The target is the leucine-rich repeat receptor-like serine/threonine-protein kinase At3g53590.

Target sequence: MWPARDFMWNKLTGTIPKEIGNIATLKLLLLNGNNLSGSLPDELGNLTKLNRFQVDENQLSGPIPVSFANMTNVKHLHMNNNSFSGQLPPELSKLPNLIHLLVDNNNLSGYLPPEYSMLQGLRILQLDNNNFSGNGIPSTYANLSRLVKLSLRNCNLQGTVPDFSPIANLSYLDLSWNHLTGHLPTNKLSDNI

Starting minibinder sequence: LKVYQLADNAFLLEHKGDIYLAVAAPGSDFSFLPSDINDDDDDDDNYYIRYDSKEKKLYTKKL

In silico complex, binder last:
Amino acid sequence: MWPARDFMWNKLTGTIPKEIGNIATLKLLLLNGNNLSGSLPDELGNLTKLNRFQVDENQLSGPIPVSFANMTNVKHLHMNNNSFSGQLPPELSKLPNLIHLLVDNNNLSGYLPPEYSMLQGLRILQLDNNNFSGNGIPSTYANLSRLVKLSLRNCNLQGTVPDFSPIANLSYLDLSWNHLTGHLPTNKLSDNI
Amino acid sequence: LKVYQLADNAFLLEHKGDIYLAVAAPGSDFSFLPSDINDDDDDDDNYYIRYDSKEKKLYTKKL
Repeated sequence: MWPARDFMWNKLTGTIPKEIGNIATLKLLLLNGNNLSGSLPDELGNLTKLNRFQVDENQLSGPIPVSFANMTNVKHLHMNNNSFSGQLPPELSKLPNLIHLLVDNNNLSGYLPPEYSMLQGLRILQLDNNNFSGNGIPSTYANLSRLVKLSLRNCNLQGTVPDFSPIANLSYLDLSWNHLTGHLPTNKLSDNI
Repeated sequence: LKVYQLADNAFLLEHKGDIYLAVAAPGSDFSFLPSDINDDDDDDDNYYIRYDSKEKKLYTKKL
């Protein structure tokens, strides 16, 4: 057992300390709703056994680190309701076990990575209330065959809506409050459009 | 299962060599099962973990 008890607690009351990345067997990091601020340390990408990363409902800012692509066991990335900014890293497409990606209610920008179609286990993609202006929804997102929920509400998206009908289990689709055109498959839509 | 209380609302747990770090939001509870976090087929050593924010106590129940 490393002697992290008092040190980590003192550091955790304001920011996420980079030394958490030294806990090689960490499986769960649950920090949601704690008024944390500052950026995500790149060293968190060293957590190669981490399954659940949950930092939602804080005041975290800055980019989502490219190094998170190294968390090869991660299934849950819950980073919603912060002030994260910049481009969603396309490198997260390399995560072989990712099931839930929640980054809604941030200040993210840029394009929606078409590479995320490679996330073959993905069940929930929540991106609401960010600003991907001037960009469209990649048509390759129709290849996310295990997707259950896709939420892109209020993202300043443009272009045509892809044909999501191939996604047999898609039960929640929210594309509202954008500048999209095209038809939605009526037999696959949730009531929340 | 080893439980280390770091503060009233902060815990480090060790189970089968794995570490779980949880800090409850103010006035909030949390709960989880290590078996839900692991893809381990071994059901014999499972726990339900619950934090009660009113009592500021962590409860464990072997399943």

All structures and effects on binding described here were predicted by computer, not measured.

The first candidate was Leu21→Ile + Ile37→Leu. Leu21, in the binder's third strand, lay against target Met8 and Leu29 while its backbone paired with Leu28 and Leu30. Ile37, in a loop, touched target Lys27, Leu28 and Asn51. The pair was predicted to strengthen binding and became the parent sequence. Ile21 kept the backbone pairing and traded Met8 for Leu26, while Leu37 gave up only Lys27. Isoleucine's branched side chain favors strand geometry and may have suited this hydrophobic patch, though either mutation could have supplied the gain.

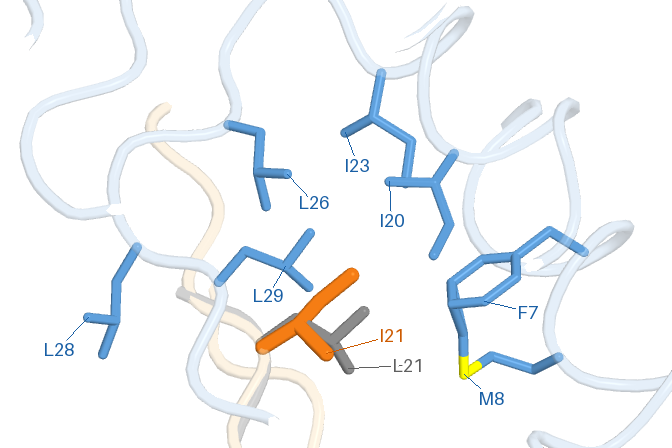
Leu21→Ile near target Met8, Leu26, Leu28 and Leu29, with the old side chain in gray, the new one in orange and target residues in blue. Dashes in these pictures mark polar contacts in a single prediction; a bond that most other predictions lack is treated as absent in the text.

Leu12→His + Ala22→Asp + Ala25→Val came next. Leu12, in the second strand, had no consistent contact with the target; Ala22 sat against target Leu30, and the loop residue Ala25 against Gly33. This was a far poorer predicted binder. It could not be placed reliably on the target, so there were no new contacts to interpret. A carboxylate beside a leucine, in the middle of the paired strand, would be a plausible liability.

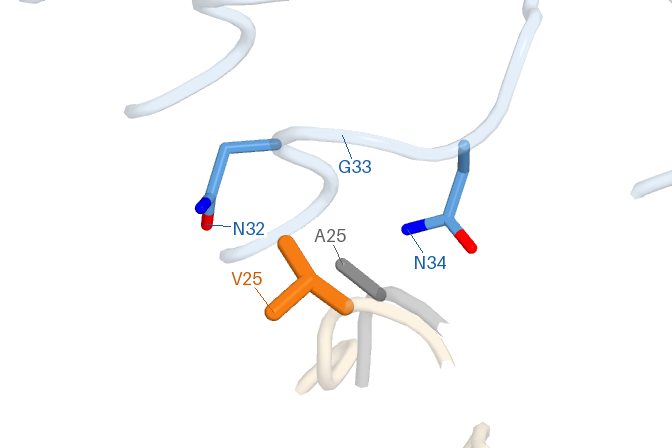
Ala25→Val, superimposed on the parent's pose, beside target Asn32, Gly33 and Asn34.

In Leu6→Phe + Leu12→Met + Pro34→Ile, only the first-strand Leu6 had been reaching the target, and it merely grazed Met8. These mutations were expected to help, and all were carried into the new parent sequence. Phe6 lay across Arg5, Met8 and Trp9 of the target's helix, Met12 reached Trp2 and Arg5, and the binder's Ile21 picked up Met8. Ile34 remained out of contact. The broad ring and the long, flexible methionine probably covered this surface more fully than the leucines had.

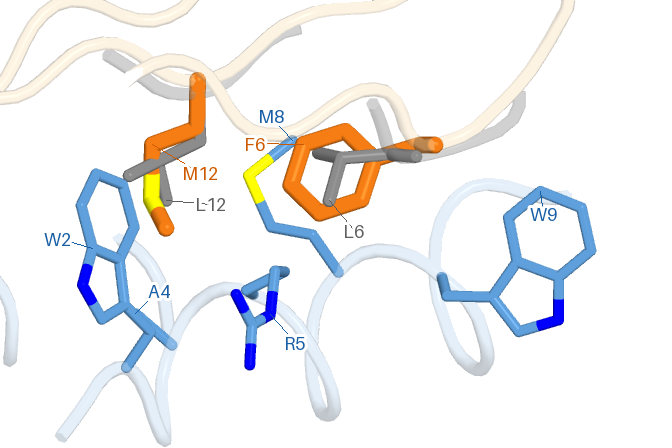
Leu6→Phe and Leu12→Met with target Trp2, Arg5, Met8 and Trp9.

Leu13→Phe + Tyr20→Phe + Asn38→Asp altered a second-strand residue with no lasting target contact, a tyrosine resting on target Lys27 and Leu28, and a loop asparagine hydrogen-bonded to Lys27. Predicted binding weakened. Phe13 made no contact, Phe20 kept the tyrosine's partners and Asp38 formed a salt bridge with Lys27, but the binder's Phe30, in the fourth strand, came away from target Leu30. An exposed salt bridge often earns little against the cost of shedding water, and may not have offset the lost packing.

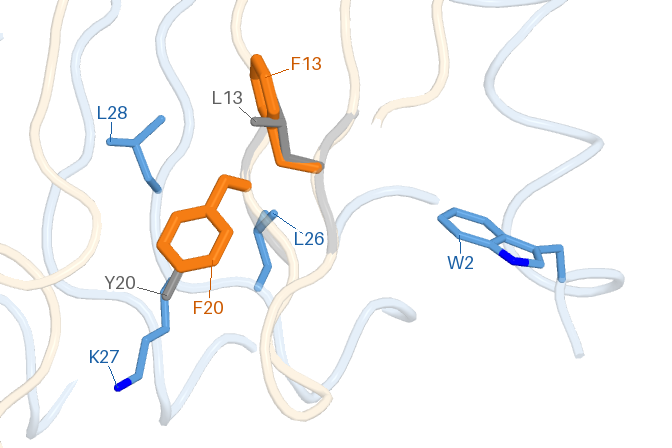
Tyr20→Phe and Leu13→Phe with target Trp2, Leu26, Lys27 and Leu28.

The candidate Ile21→Leu + Ala22→Val + Leu37→Ile restored two starting residues and enlarged the alanine facing target Leu30. In the parent, Ile21 touched target Met8, Leu26 and Leu29, and Leu37 touched Leu28 and Asn51. The combination was expected to hurt. Leu21 exchanged Met8 and Leu26 for target Ile20, and although Val22 still met Leu30, the binder's Phe30 no longer did. Ile37 added target Lys27 and Arg52 and a backbone hydrogen bond to Asn51, so the fit along the strand may have mattered more than extra loop contacts.

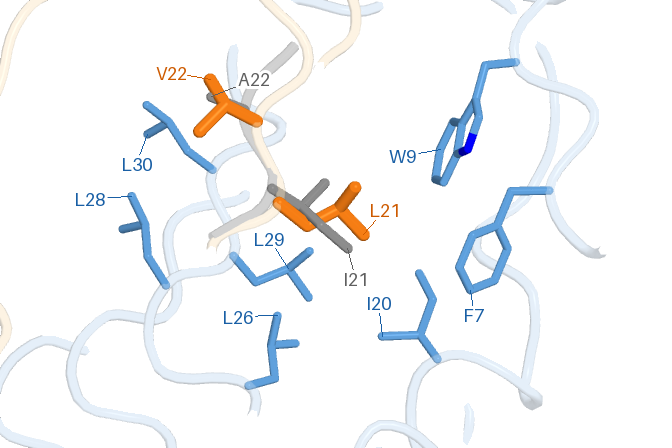
Ile21→Leu and Ala22→Val among target Ile20, Leu26, Leu28, Leu29 and Leu30.

Asp36→Glu + Asp41→Pro fell in the binder's acidic loop, where Asp36 just brushed target Asn51 and Asp41 had no steady partner. Predicted binding was essentially unchanged, and the parent sequence was kept. Glu36 was as peripheral as the aspartate, and Pro41 stayed clear of the target. The hydrogen bond from binder Asn38 to target Lys27 disappeared, which suggested that it was not essential.

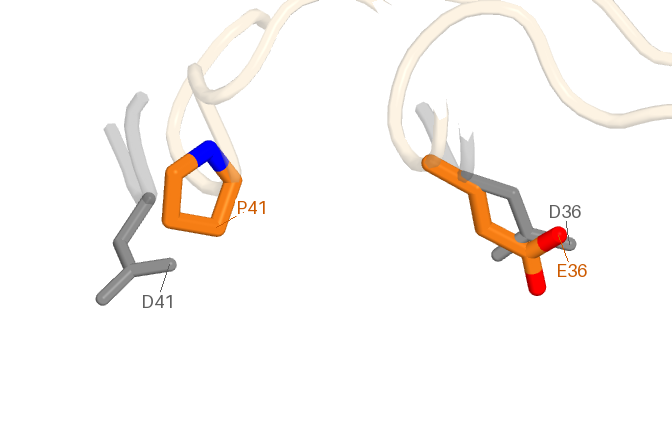
Asp36→Glu and Asp41→Pro, with no target residue near enough to be drawn.

With Tyr4→Glu + Ala7→Val + Asn38→Tyr, the first strand was mutated where Tyr4 leaned on target Arg5 and Ala7 skimmed Trp9, along with the asparagine bonded to Lys27. The result was a poorer predicted binder. Glu4 formed a salt bridge with Arg5, Val7 reached target Lys11, Tyr38 lay against Lys27 and binder Val23 gained target Leu12. However, the binder's Met12 left Trp2 and its Asp18 lost a salt bridge to Lys27, so the new interactions may simply have displaced more useful ones.

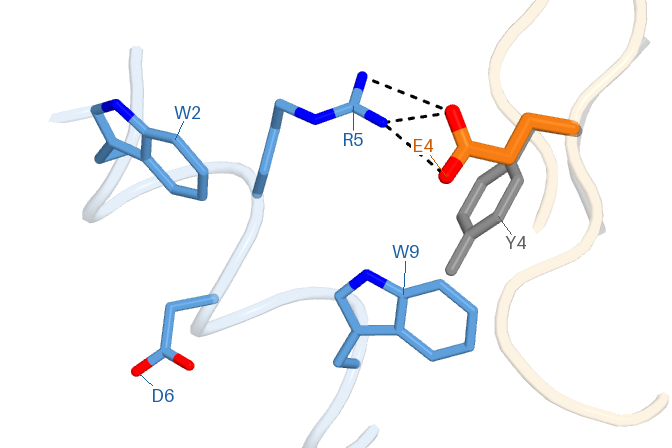
Tyr4→Glu near target Trp2, Arg5, Asp6 and Trp9.

Phe6→Ile + Ala22→Val + Asn38→Asp replaced the ring spanning target Arg5, Met8 and Trp9, the alanine on Leu30 and the hydrogen-bond partner of Lys27. This was predicted to weaken binding severely. Ile6 held Met8 and Trp9 but not Arg5. Val22 stayed on target Leu30 while binder Phe30 lost it, and Asp38 again paired with Lys27. Thinner coverage of both the helix and the leucine surface was a likely explanation.

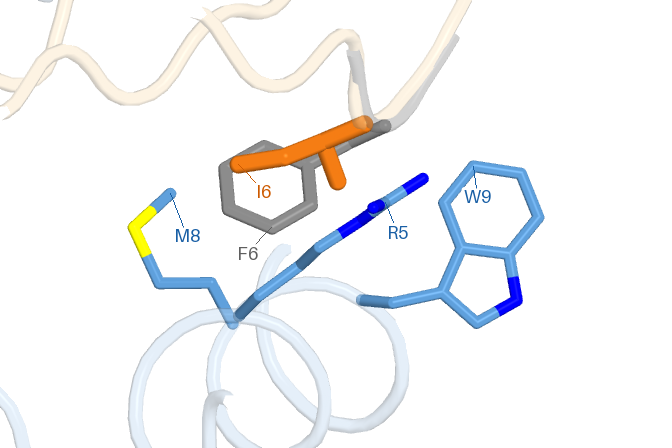
Phe6→Ile against target Arg5, Met8 and Trp9.

Lys2→Ile + Ala24→Asn + Pro26→Thr involved a first-strand lysine that did not engage the target and two loop residues, Ala24 lightly touching target Asn34 and Pro26 lightly touching Gly33 and Asn34. They were expected to hurt a great deal. Ile2 found no partner and Asn24 only grazed Asn32 and Asn34, but Thr26 gained a backbone hydrogen bond to Gly33. Binder Ala25 gained Asn34, while Met12 lost Trp2. These contacts did not account for so large a drop; the proline may have been holding the loop in shape.

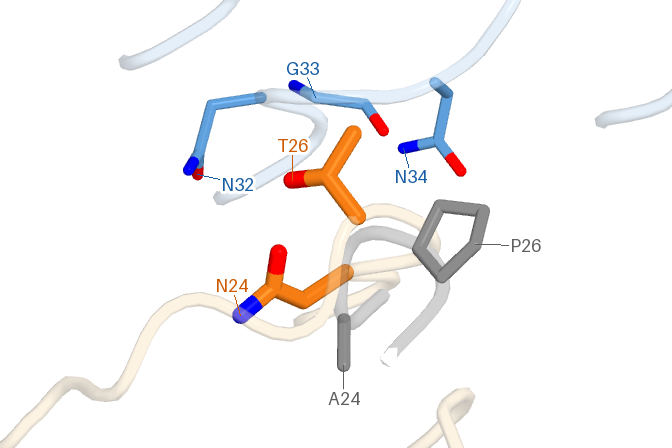
Pro26→Thr and Ala24→Asn beside target Asn32, Gly33 and Asn34.

Another candidate combined Phe6→Gly + Glu14→Arg + Phe32→Tyr. Phe6 covered the target helix, Glu14 in the second strand was at the fringe of Trp2, and Phe32 in the fourth rested on Leu28. Predicted binding fell steeply. Gly6 scarcely reached Met8 and Trp9, and Arg14 had no stable contact. Tyr32 added target Arg52, and binder Val23 added Leu12 and Asn34. Glycine offers no side chain and tends to destabilize strands, making it the likeliest cause, though it was not tested alone.

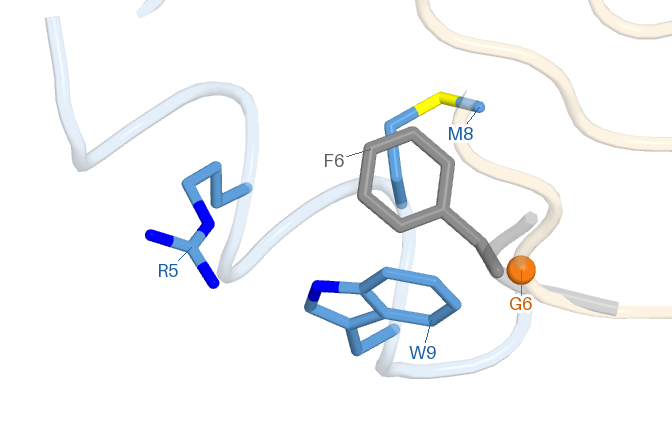
Phe6→Gly opposite target Arg5, Met8 and Trp9.

Phe6→Leu + Glu14→Val + Leu37→Lys changed the same ring and glutamate, together with the leucine on target Leu28 and Asn51. This set was predicted to weaken binding. Leu6 retained only Trp9, Val14 made no steady contact, and Lys37 sat near the like charge of target Lys75. The binder's Asp39 lost its salt bridge to Lys75, Asn38 its bond to Lys27 and Phe30 its contact with Leu30, although Ile21 gained Trp9 and Phe32 gained Leu30. Charge repulsion may have dislodged the loop, compounding the loss of the ring.

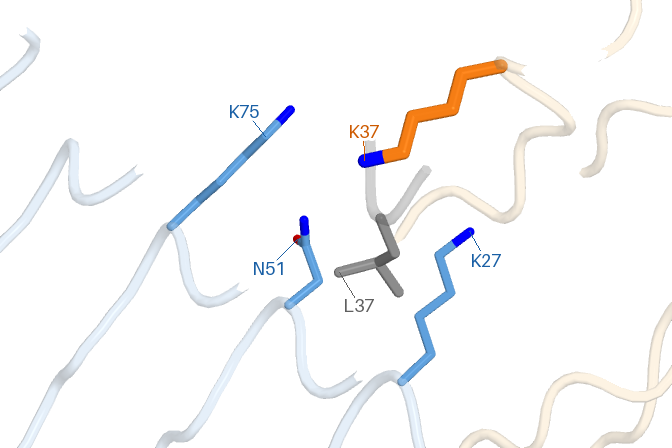
Leu37→Lys near target Lys27, Asn51 and Lys75, with the parent superimposed on the new pose.

Ala7→Ser + Ile19→Val + Tyr20→Val concerned the alanine beside target Trp9 and two third-strand residues. Ile19 touched target Ile23 and Leu26 and paired its backbone with Thr25 and Lys27, while Tyr20 covered Lys27 and Leu28. The candidate was a much poorer predicted binder. Ser7 met Trp9 and Val19 actually gained partners, including target Met1, but Val20 reached only Leu28. Binder Phe30 also lost Leu30, and Leu37 lost Asn51. Removing the tyrosine ring may have loosened this whole face.

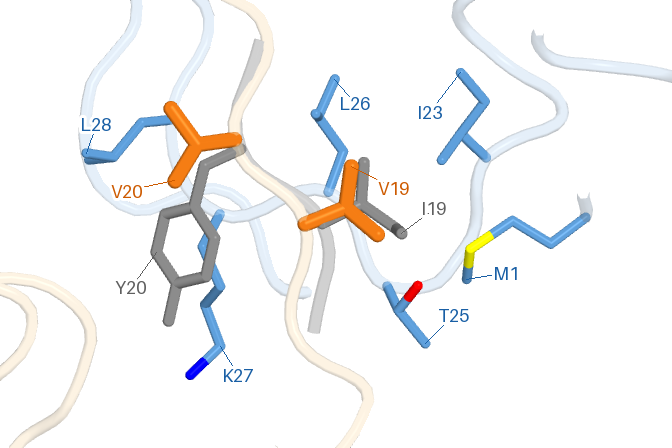
Ile19→Val and Tyr20→Val with target Met1, Ile23, Thr25, Leu26, Lys27 and Leu28.

Tyr4→Gln + Glu14→Val replaced the tyrosine on target Arg5 and the glutamate at the edge of Trp2. The pair was expected neither to help nor to hurt appreciably, and was not kept. Gln4 touched both Trp2 and Arg5, Val14 settled against Trp2, and binder Ile19 gained target Pro3. These rim positions seemed tolerant, with extra contacts there bringing no clear benefit.

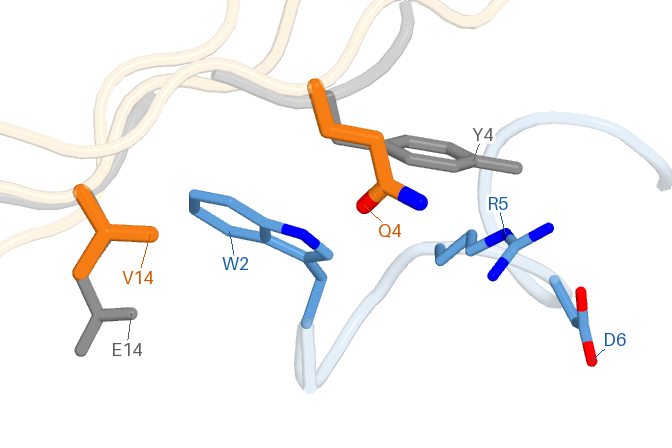
Tyr4→Gln and Glu14→Val around target Trp2, Arg5 and Asp6.

Glu14→Gln + Asp18→Ala + Leu37→Thr took in that same glutamate, the third-strand aspartate salt-bridged to target Lys27, and the leucine on Leu28 and Asn51. Weaker binding was predicted. Ala18 still touched Lys27 but could not pair with its charge, and neither Gln14 nor Thr37 held a target contact. Binder Asn38 and Asp39 lost their links to Lys27 and Lys75, as they had with lysine at 37, suggesting that a hydrophobic residue there anchored the loop.

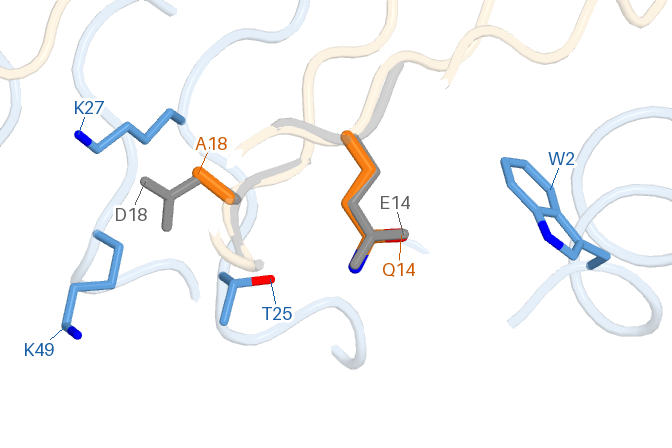
Asp18→Ala and Glu14→Gln with target Trp2, Thr25, Lys27 and Lys49.

In Phe6→Leu + Ile21→Leu + Ala22→Val, the mutated residues had been covering the target helix, the Met8, Leu26 and Leu29 patch, and Leu30, respectively. Together the mutations were expected to hurt. Leu6 kept Arg5 and Trp9 but missed Met8, Leu21 again fell short of Leu26, and Val22 added target Leu28. The backbone pairing at 21 survived, which pointed to side-chain shape as the likely difference.

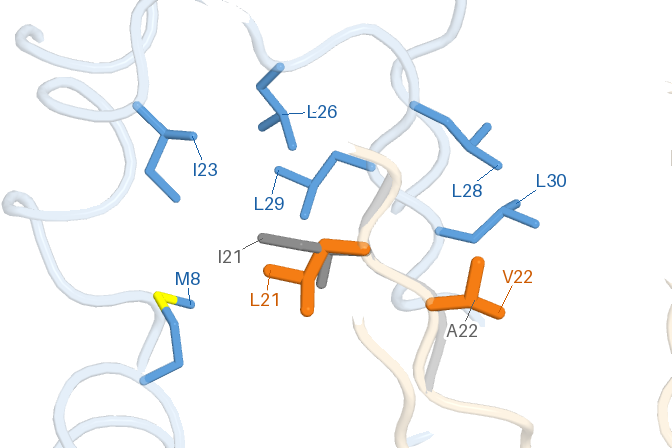
Ile21→Leu and Ala22→Val with target Met8, Leu26, Leu28, Leu29 and Leu30.

Ser35→Ala + Asp36→Glu changed a loop serine with no regular target contact and the aspartate that brushed target Asn51. This made a poorer predicted binder. Neither new residue engaged the target, so the contacts explained little. Glu36 had been tolerated alongside Pro41, which cast some suspicion on losing the serine, perhaps through an effect on loop shape.

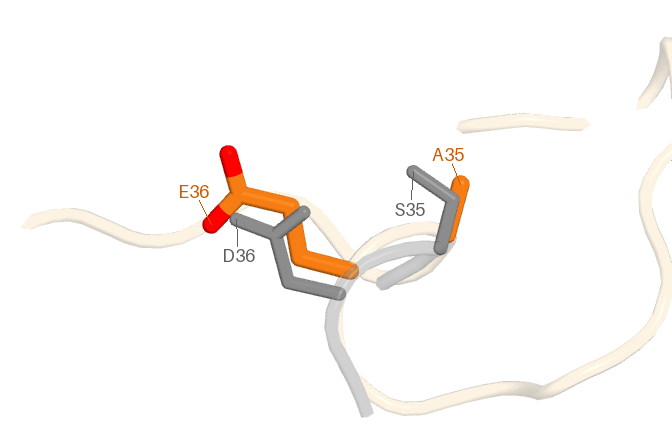
Asp36→Glu and Ser35→Ala, with no target residue within drawing range.

Met12→Ser + Tyr20→Ile + Asn38→Leu removed the methionine on target Trp2 and Arg5, the ring over Lys27 and Leu28, and the amide bonded to Lys27. The mutations were predicted to weaken binding. Ser12 hydrogen-bonded to Arg5 and touched Trp9, Ile20 kept only Leu28, and Leu38 spread over Lys27, Leu28 and Asn51. Binder Ile21 gained Trp9, and Phe32 and Leu37 gained Leu30, but Phe6 lost Met8, Phe30 lost Leu30 and Gly17 lost its backbone bond to Thr25. The interface appeared to have shifted into a less favorable fit.

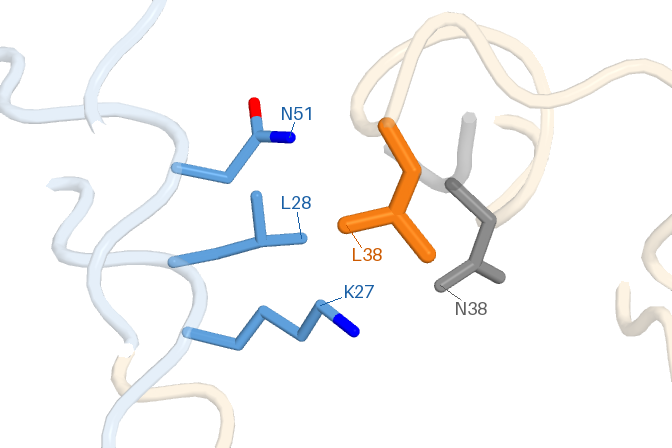
Asn38→Leu with target Lys27, Leu28 and Asn51, the parent being superimposed on the new pose.

Tyr20→Arg + Ala24→Met + Asp36→Ser replaced the same tyrosine and two loop residues in glancing contact with target Asn34 and Asn51. The candidate was expected to bind far more weakly. No dependable model of the complex emerged, leaving the cause uncertain, but arginine would have brought a positive charge next to target Lys27 and taken the ring away from Leu28.

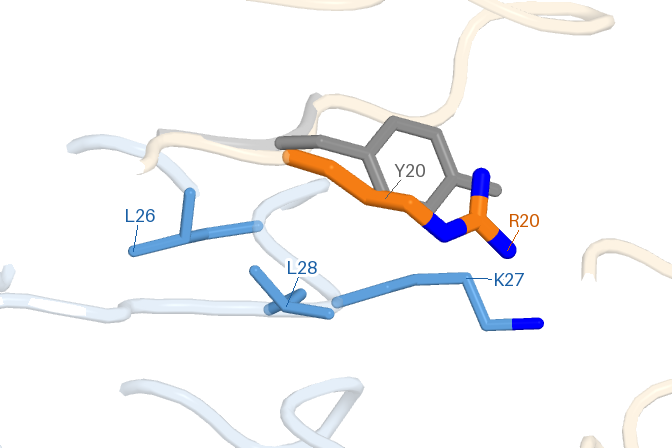
Tyr20→Arg beside target Leu26, Lys27 and Leu28.

The best design overall was therefore the parent sequence carrying Leu6→Phe + Leu12→Met + Leu21→Ile + Pro34→Ile + Ile37→Leu. It was a much better predicted binder than the starting design, with a confidently modelled interface.

Its sequence: LKVYQFADNAFMLEHKGDIYIAVAAPGSDFSFLISDLNDDDDDDDNYYIRYDSKEKKLYTKKL

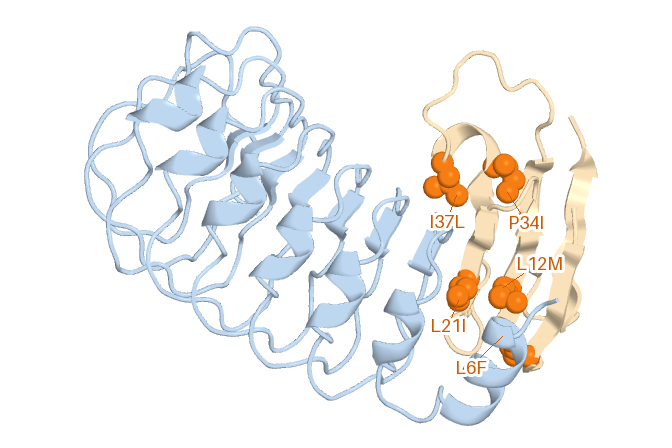
The complete complex, with the target in pale blue, the binder in pale orange and side chains that differ from the start as orange spheres.

The predictions favored a binder strand, residues 19 to 23, paired backbone to backbone with the target from Thr25 to Leu30 and flanked by hydrophobic side chains. On one face, they favored Ile21 against target Met8, Leu26 and Leu29, an aromatic ring at 6 across Arg5, Met8 and Trp9, and the long Met12 on Trp2 and Arg5. On the other, they favored Tyr20 over target Lys27 and Leu28, a small Ala22 on Leu30, and Phe30 and Phe32 covering the target's leucines. At the edge, Leu37 appeared to secure the loop, with binder Asp18 and Asp39 meeting target Lys27 and Lys75.

The predictions disfavored candidates with smaller side chains at 6 or 20, larger ones at 22, a polar residue at 37, or positive charge beside the target's lysines. Added salt bridges did not rescue candidates that lost hydrophobic packing. Because every mutation was tested alongside others, these preferences remained inferences from combinations.